Interviewer: The target is a Cu-Zn superoxide dismutase from Trichuris: MPWIVLLLLLPIGSIQSRRDWSMGHRPQFGYGPRYAIARFDGNIKGVVIFSQDHRQPLNISGKLTGLPPGPHGFHVHEYGDFRDGCMSAGAHFDPYGYRHGSPTARERHAGDLGNIIAQADGTATIDMTDSILQLRGHHSIAGRALVIHEKEDDMGLGGDEESLKTGNAGGRIACAVIARASNINN

The starting design is a 69-residue minibinder: MDRDEELLERLISSIRLYFEILLSMIIRIFRRIKNPRDYIDFYYYVLRLMRQFRRFKRSKFEEYLERRQ

Predicted structure:
């Protein structure tokens, strides 16, 4: 095990304070929280929930089953259009014309959410935030596609042309429309 | 081995496997980095991955407590 990974795992104090907010309690006049849901109901099953308070990071959470164990590329693609299966969803959502990167890279597609990890039993728990994707405005992801890939996303660091386009994540093994939702209550 | 020990071992195994997969991924990416700026971006990505791992651990512990009933 390389020792540099142990150094990277050392906790660095978070300056971000926790806030006590009631989600969906009182929407602001046209600026209240926005919600969307991507439902997978094929071989890979589950729901991914998107929620965003006005001008805040997007919350992305959910649980999927039926995944091959290991890391899988996890991206928003431009079109929620499945007339040719997941291929008609187009490329990674990239309204700003960047190359493929990690969620924290200076250059990334807006849709570049990195990897999700499937356990040995094929379940993946999703619980992340993103500062680029939005549910509001001209570049809203509502109506676009959430796509799960066959392989690991190499973060644009693979050293080849495909790495800078797709992260070498391979085929698209599941896709779902990112559909607007009125709330995320059970 | 009793039921509580079985559930605890499953919890530990799940967390260990998740961490091993995460660590392997971090190592693979780290070895490919050539540009100094990419090290900085990658450092922040590792911090994000560690937050995800903490949330994963919490989720698994909550499942364990529910199943112990």

How does it sit?

Designer: Two helices lie against the target. On helix 1, Tyr18, Ile21 and Leu22 gather around target Ile117, and Arg28 pairs with target Glu152. On helix 2, Asp41, Tyr44 and Tyr45 meet the target loop from Ser102 to Arg106, while Arg48 and Arg55 pair with target Asp130 and Asp127. All structures here are computed, and outcomes come from comparing predicted interfaces, not from measurement.

Interviewer: Is Ser59His an upgrade over the starting design?

Designer: Yes, it's a predicted upgrade, and it becomes the running best. Ser59, on helix 2, has no stable contact. Histidine reaches a target strand, resting against Thr125 and Asp127 and hydrogen bonding to the latter. Its longer reach and polar ring probably explain the gain.

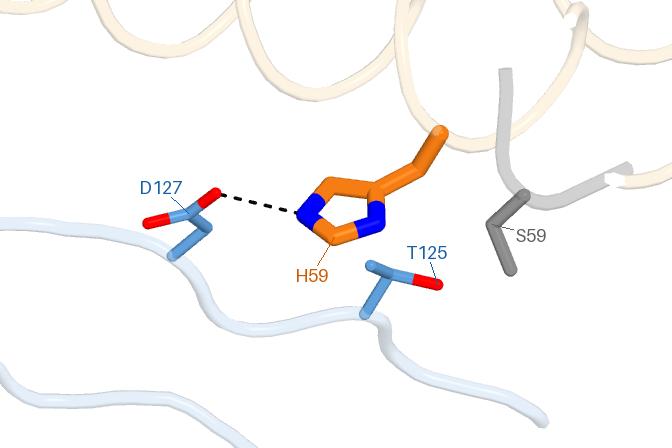
Ser59His beside target Thr125 and Asp127, with the old side chain gray, the new one orange and target residues blue. Here and below, any dashes link polar atoms that lie close in one sampled model; a bond that most other predictions lack is treated as absent in the text.

Interviewer: How does Ser14Ala affect affinity?

Designer: Predicted affinity decreases sharply, so serine stays. Ser14, on helix 1, makes a backbone hydrogen bond with target Gln119, and the mutant has no reliable placement. Alanine has the same backbone, so that contact alone doesn't explain the loss.

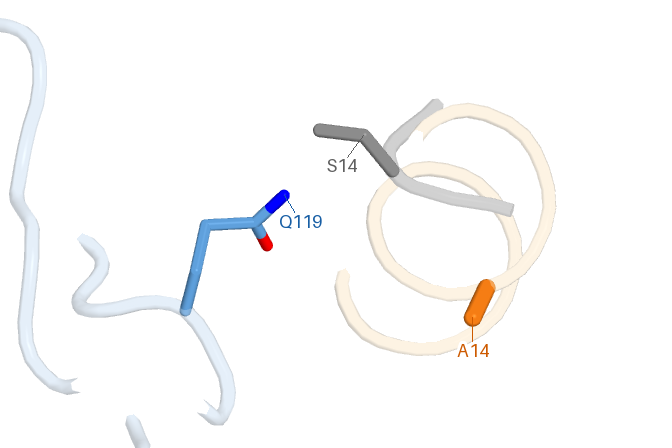
Ser14Ala laid onto the earlier pose, near target Gln119.

Interviewer: Does Arg48Trp weaken or strengthen binding?

Designer: It greatly weakens predicted binding and is dropped. Arg48, midway along helix 2, touches target Pro103 and Thr104, hydrogen bonds to the Thr129 backbone and pairs with Asp130, despite sitting near positive Arg108. The mutant finds no dependable pose, perhaps because this arrangement cannot accommodate a bulky ring.

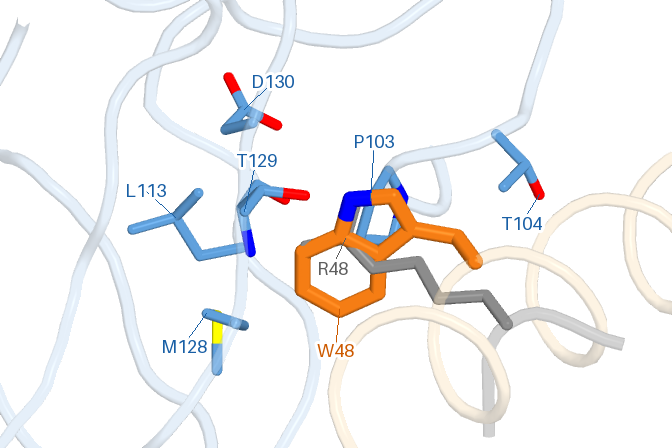
Arg48Trp laid onto the earlier pose, among target Pro103, Thr104, Thr129 and Asp130.

Interviewer: True or false: Arg55Asn changes binding very little.

Designer: False; predicted binding improves, and Asn55 joins His59 in the running best. This helix 2 position trades its salt bridge with target Asp127 for a hydrogen bond to that residue's backbone, and the pose shifts. A short, neutral amide may suit the strand's exposed backbone.

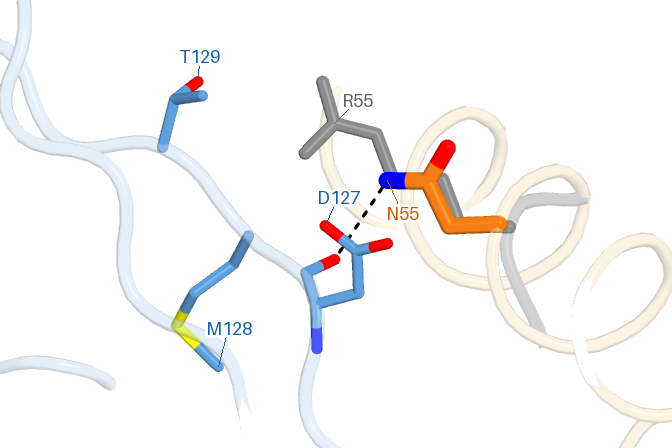
Arg55Asn beside target Asp127, Met128 and Thr129.

Interviewer: How does Ser14Ala fare on this new running best?

Designer: It probably underperforms, by a wide predicted margin. Ser14 still has its backbone bond to target Gln119, and alanine again leaves the placement uncertain. Seeing this in both backgrounds suggests the side chain matters.

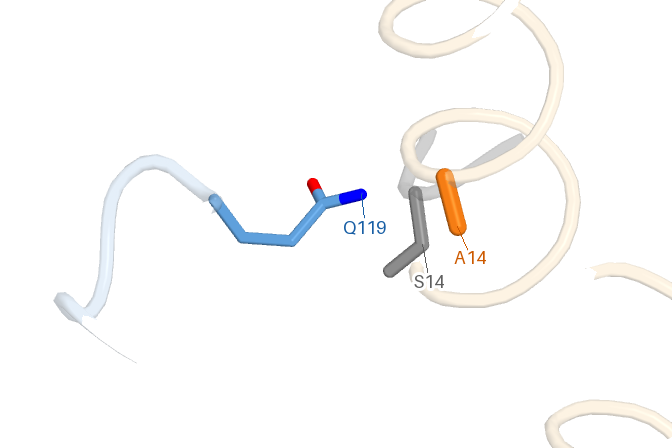
Ser14Ala superimposed on the earlier pose, with target Gln119.

Interviewer: Is Arg32Gly an upgrade over the running best?

Designer: No, it's a large predicted downgrade. Arg32, at the end of helix 1, leans on Leu157 in a target loop, and the mutant has no convincing pose. Glycine removes that side chain and may also loosen the helix.

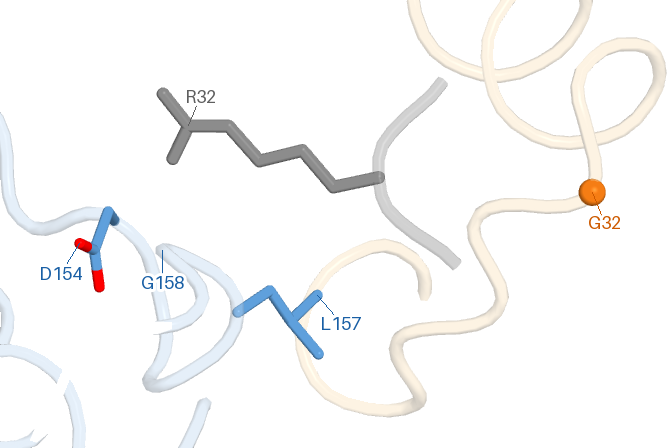
Arg32Gly laid onto the earlier pose, near target Asp154, Leu157 and Gly158.

Interviewer: What does Glu9Leu/Phe61Glu do to affinity?

Designer: Computed affinity decreases steeply. Neither Glu9 on helix 1 nor Phe61 on helix 2 consistently touches the target, so contacts don't explain why the mutant fails to settle. The binder's own fold might suffer, but neither mutation can be singled out.

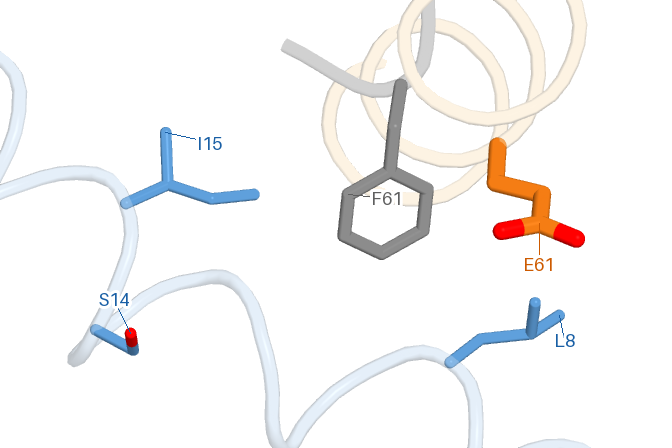
Phe61Glu, with the target's Leu8, Ser14 and Ile15.

Interviewer: Does Arg32Trp weaken or strengthen binding?

Designer: It weakens modelled binding severely. Arginine's contact with target Leu157 gives way to an uncertain pose. Bulk alone is apparently no substitute, and this loop, which carries target Asp154 and Asp160, may prefer a flexible, polar neighbour.

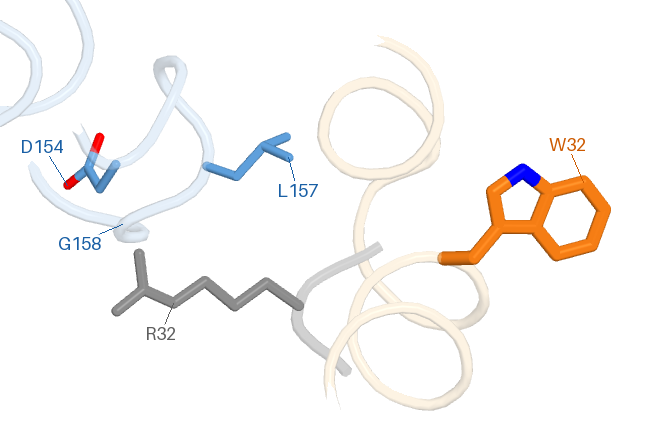
Arg32Trp laid onto the earlier pose, near target Asp154, Leu157 and Gly158.

Interviewer: True or false: Asp38Ala changes binding very little.

Designer: False; predicted binding deteriorates badly. Asp38, early in helix 2, only grazes target Leu157, yet the mutant cannot be placed reliably. That contact hardly explains it, though the negative charge may matter near target Arg106.

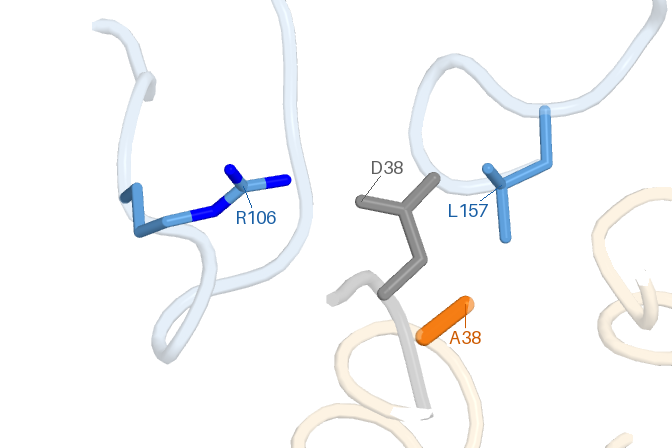
Asp38Ala laid onto the earlier pose, near target Arg106 and Leu157.

Interviewer: How does Ser14Gln/Arg48Ser compare with the running best?

Designer: It probably matches it in predicted binding, and isn't kept. Gln14 retains the backbone bond to target Gln119, while Ser48 gives up arginine's contacts and just brushes target Thr104. Elsewhere, binder Asp41 and Tyr44 lose contacts with Thr104, but binder Arg32 and Asp38 gain salt bridges to target Asp154 and Arg99. These changes may cancel out.

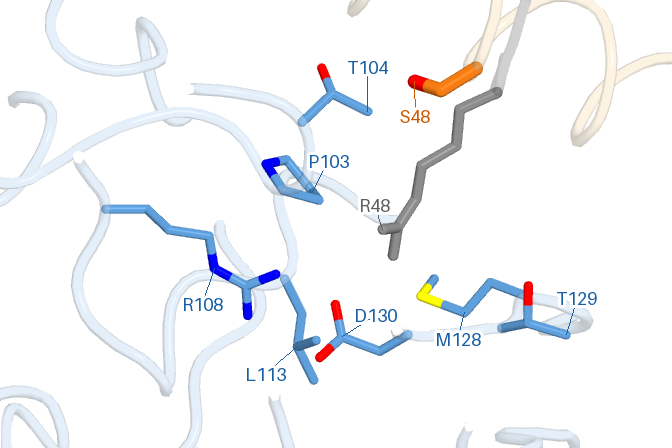
Arg48Ser among target Pro103, Thr104, Arg108 and Asp130.

Interviewer: Is Asn55Asp an upgrade?

Designer: No, it's a predicted downgrade. Asparagine can donate a hydrogen bond to the backbone of target Asp127. Aspartate has nearly the same shape but cannot, and it puts one negative charge beside another. The lost bond and the repulsion likely outweigh salt bridges gained elsewhere.

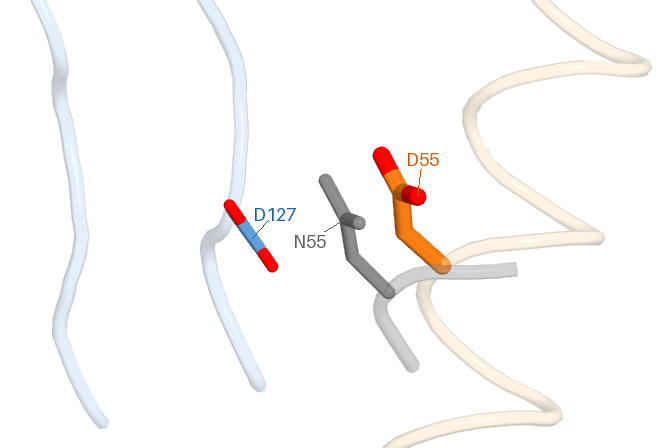
Asn55Asp beside target Asp127.

Interviewer: What is the effect of Tyr45Trp on affinity?

Designer: Expected affinity decreases greatly. Tyr45, on helix 2, nestles among target Ser102, Pro103, Thr104 and Met155, with a backbone hydrogen bond to Thr104. With tryptophan, no trustworthy pose emerges. The site may fit tyrosine too closely to accept a larger ring without the hydroxyl.

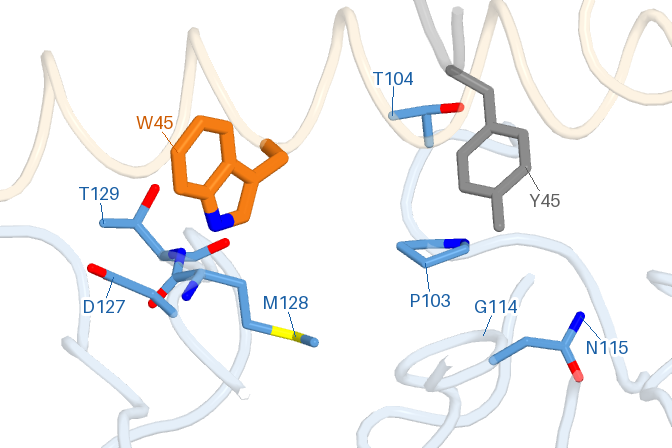
Tyr45Trp laid onto the earlier pose, among target Pro103, Thr104, Gly114 and Asn115.

Interviewer: Does Tyr18Asp weaken or strengthen binding?

Designer: It weakens predicted binding a great deal. Tyr18, on helix 1, covers target Ile117. Aspartate instead touches target Gln119 and hydrogen bonds to the Ala120 backbone, the pose shifts, and binder Ile21 also leaves Ile117. New polar contacts seem a poor exchange for that hydrophobic packing.

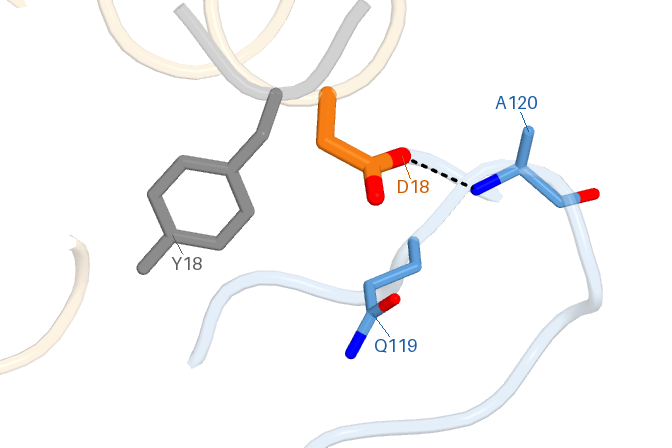
Tyr18Asp near target Gln119 and Ala120, with the old binder laid onto the new pose.

Interviewer: True or false: Leu17Ser changes binding very little.

Designer: True, as predicted, and leucine stays. Leu17, on helix 1, lies against target Gln119 and Ala120, whereas serine only skims Gln119. That packing may be dispensable, or offset by a new salt bridge from binder Arg32 to target Asp154.

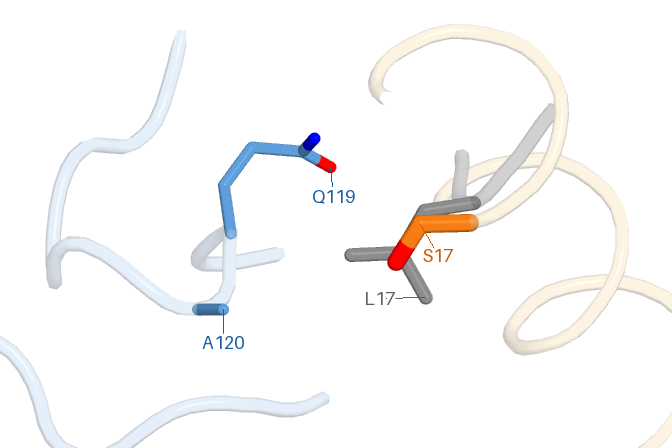
Leu17Ser beside target Gln119 and Ala120.

Interviewer: How does Leu22Val/Arg48Trp compare with the running best?

Designer: It probably outperforms it in predicted binding, and both mutations are carried forward. On helix 1, Val22 keeps little of leucine's contact with target Ile117. Trp48 gives up arginine's polar bonds, removes a positive charge near target Arg108, and lies against target Pro103, Thr104 and Met128. The pose shifts, bringing binder Ile29 and Arg32 onto target Asp154.

Arg48Trp alone fares badly in the earlier design, so the smaller valine may let the binder move to fit the ring. But position 55 also differs between those backgrounds, and neither mutation can take sole credit.

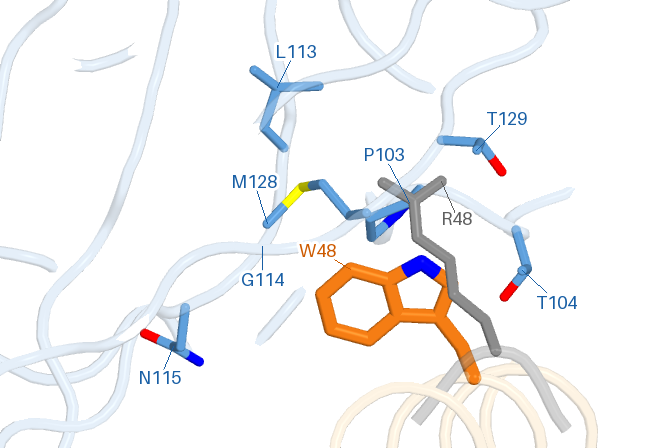
Arg48Trp among target Pro103, Thr104 and Met128.

Interviewer: Is Phe56Thr an upgrade over that design?

Designer: No, it's a major predicted downgrade. Phe56, on helix 2, rests on target Gln119, and the mutant has no clear placement. Threonine probably cannot replace the broad aromatic face, and its branched side chain suits helices less well.

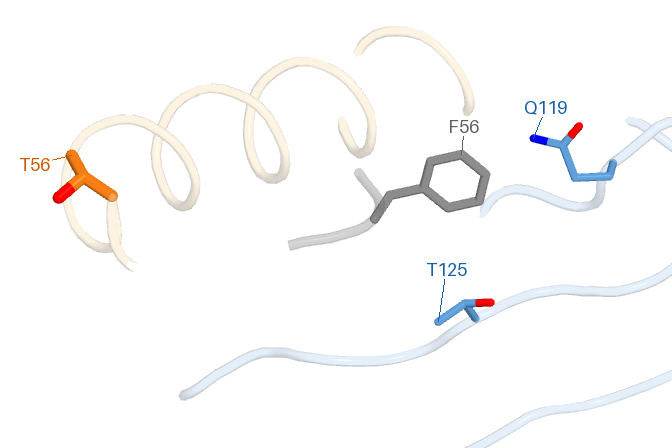
Phe56Thr laid onto the earlier pose, near target Gln119 and Thr125.

Interviewer: How does Arg32Glu affect affinity?

Designer: There's no discernible effect on predicted affinity, so arginine stays. Arg32 now forms salt bridges with target Asp154 and Asp160 and hydrogen bonds to the Gly158 backbone. Glutamate still touches Gly158 but sits near negative Asp154, so the contacts don't explain the tie. Given glycine and tryptophan in the earlier background, a flexible polar side chain may matter more than its charge.

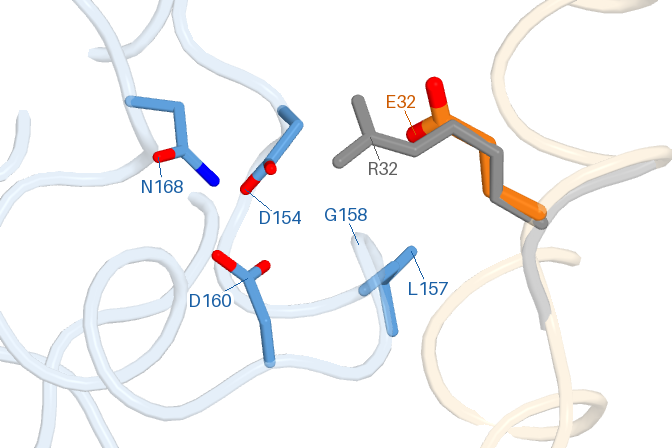
Arg32Glu among target Asp154, Gly158 and Asp160.

Interviewer: Does Asp41Glu/Asn55Arg weaken or strengthen binding?

Designer: Neither; modelled binding is steady, and the pair isn't kept. On helix 2, Glu41 still touches target Ala105 but loses aspartate's salt bridge and hydrogen bond to Arg106. Arg55 swaps the bond to the backbone of target Asp127 for a salt bridge. Their separate effects are unknown, but asparagine's earlier advantage may depend on context.

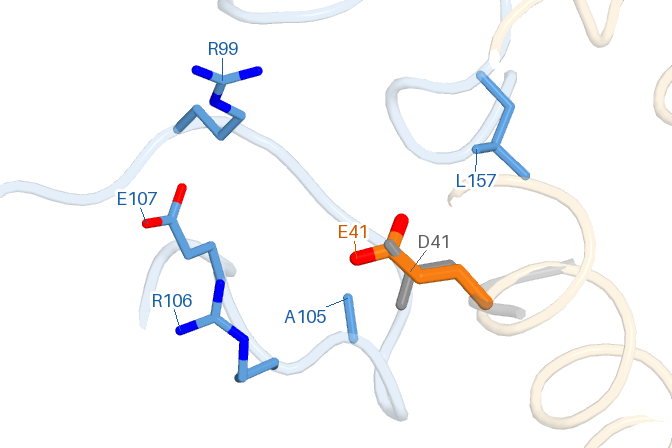
Asp41Glu near target Arg99, Ala105 and Arg106.

Interviewer: Which design is best overall?

Designer: Leu22Val/Arg48Trp/Arg55Asn/Ser59His, which has a confidently modelled interface and is predicted to bind far better than the start: MDRDEELLERLISSIRLYFEIVLSMIIRIFRRIKNPRDYIDFYYYVLWLMRQFRNFKRHKFEEYLERRQ

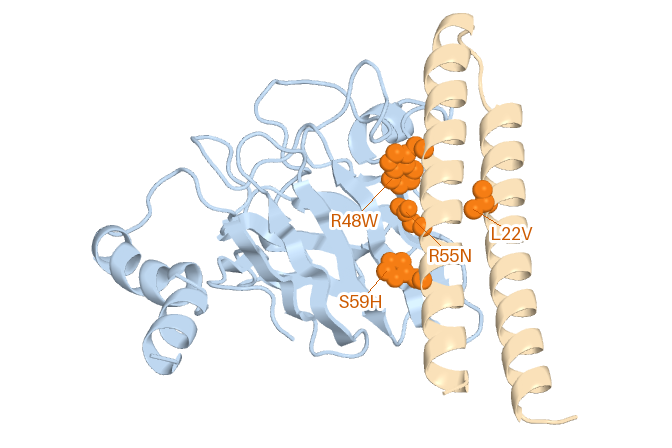
The whole final complex, with the target pale blue, the binder pale orange and side chains that differ from the start as orange spheres.

Interviewer: What does this target want from a binder?

Designer: The predictions favor hydrophobic cover for target Ile117, from binder Tyr18, Ile21 and Met25, and an aromatic Phe56 against target Gln119. At the target loop around Pro103 they favor Tyr45, with Trp48 succeeding only in the design that also has Val22 and Asn55. Beside target Asp127 they favor hydrogen bond donors, Asn55 and His59. Binder Asp38 offers a negative charge to target Arg99 and Arg106. Position 32 seems to want a long, flexible polar side chain, and position 14 a polar one, serine or possibly glutamine, while position 17 is more forgiving.

They disfavor alanine at binder positions 14 and 38, aspartate at 18 and 55, glycine or tryptophan at 32, tryptophan at 45, threonine at 56, and the Glu9Leu/Phe61Glu pair. Overall, they appear to reward close fit and well-placed hydrogen bonds more consistently than extra salt bridges.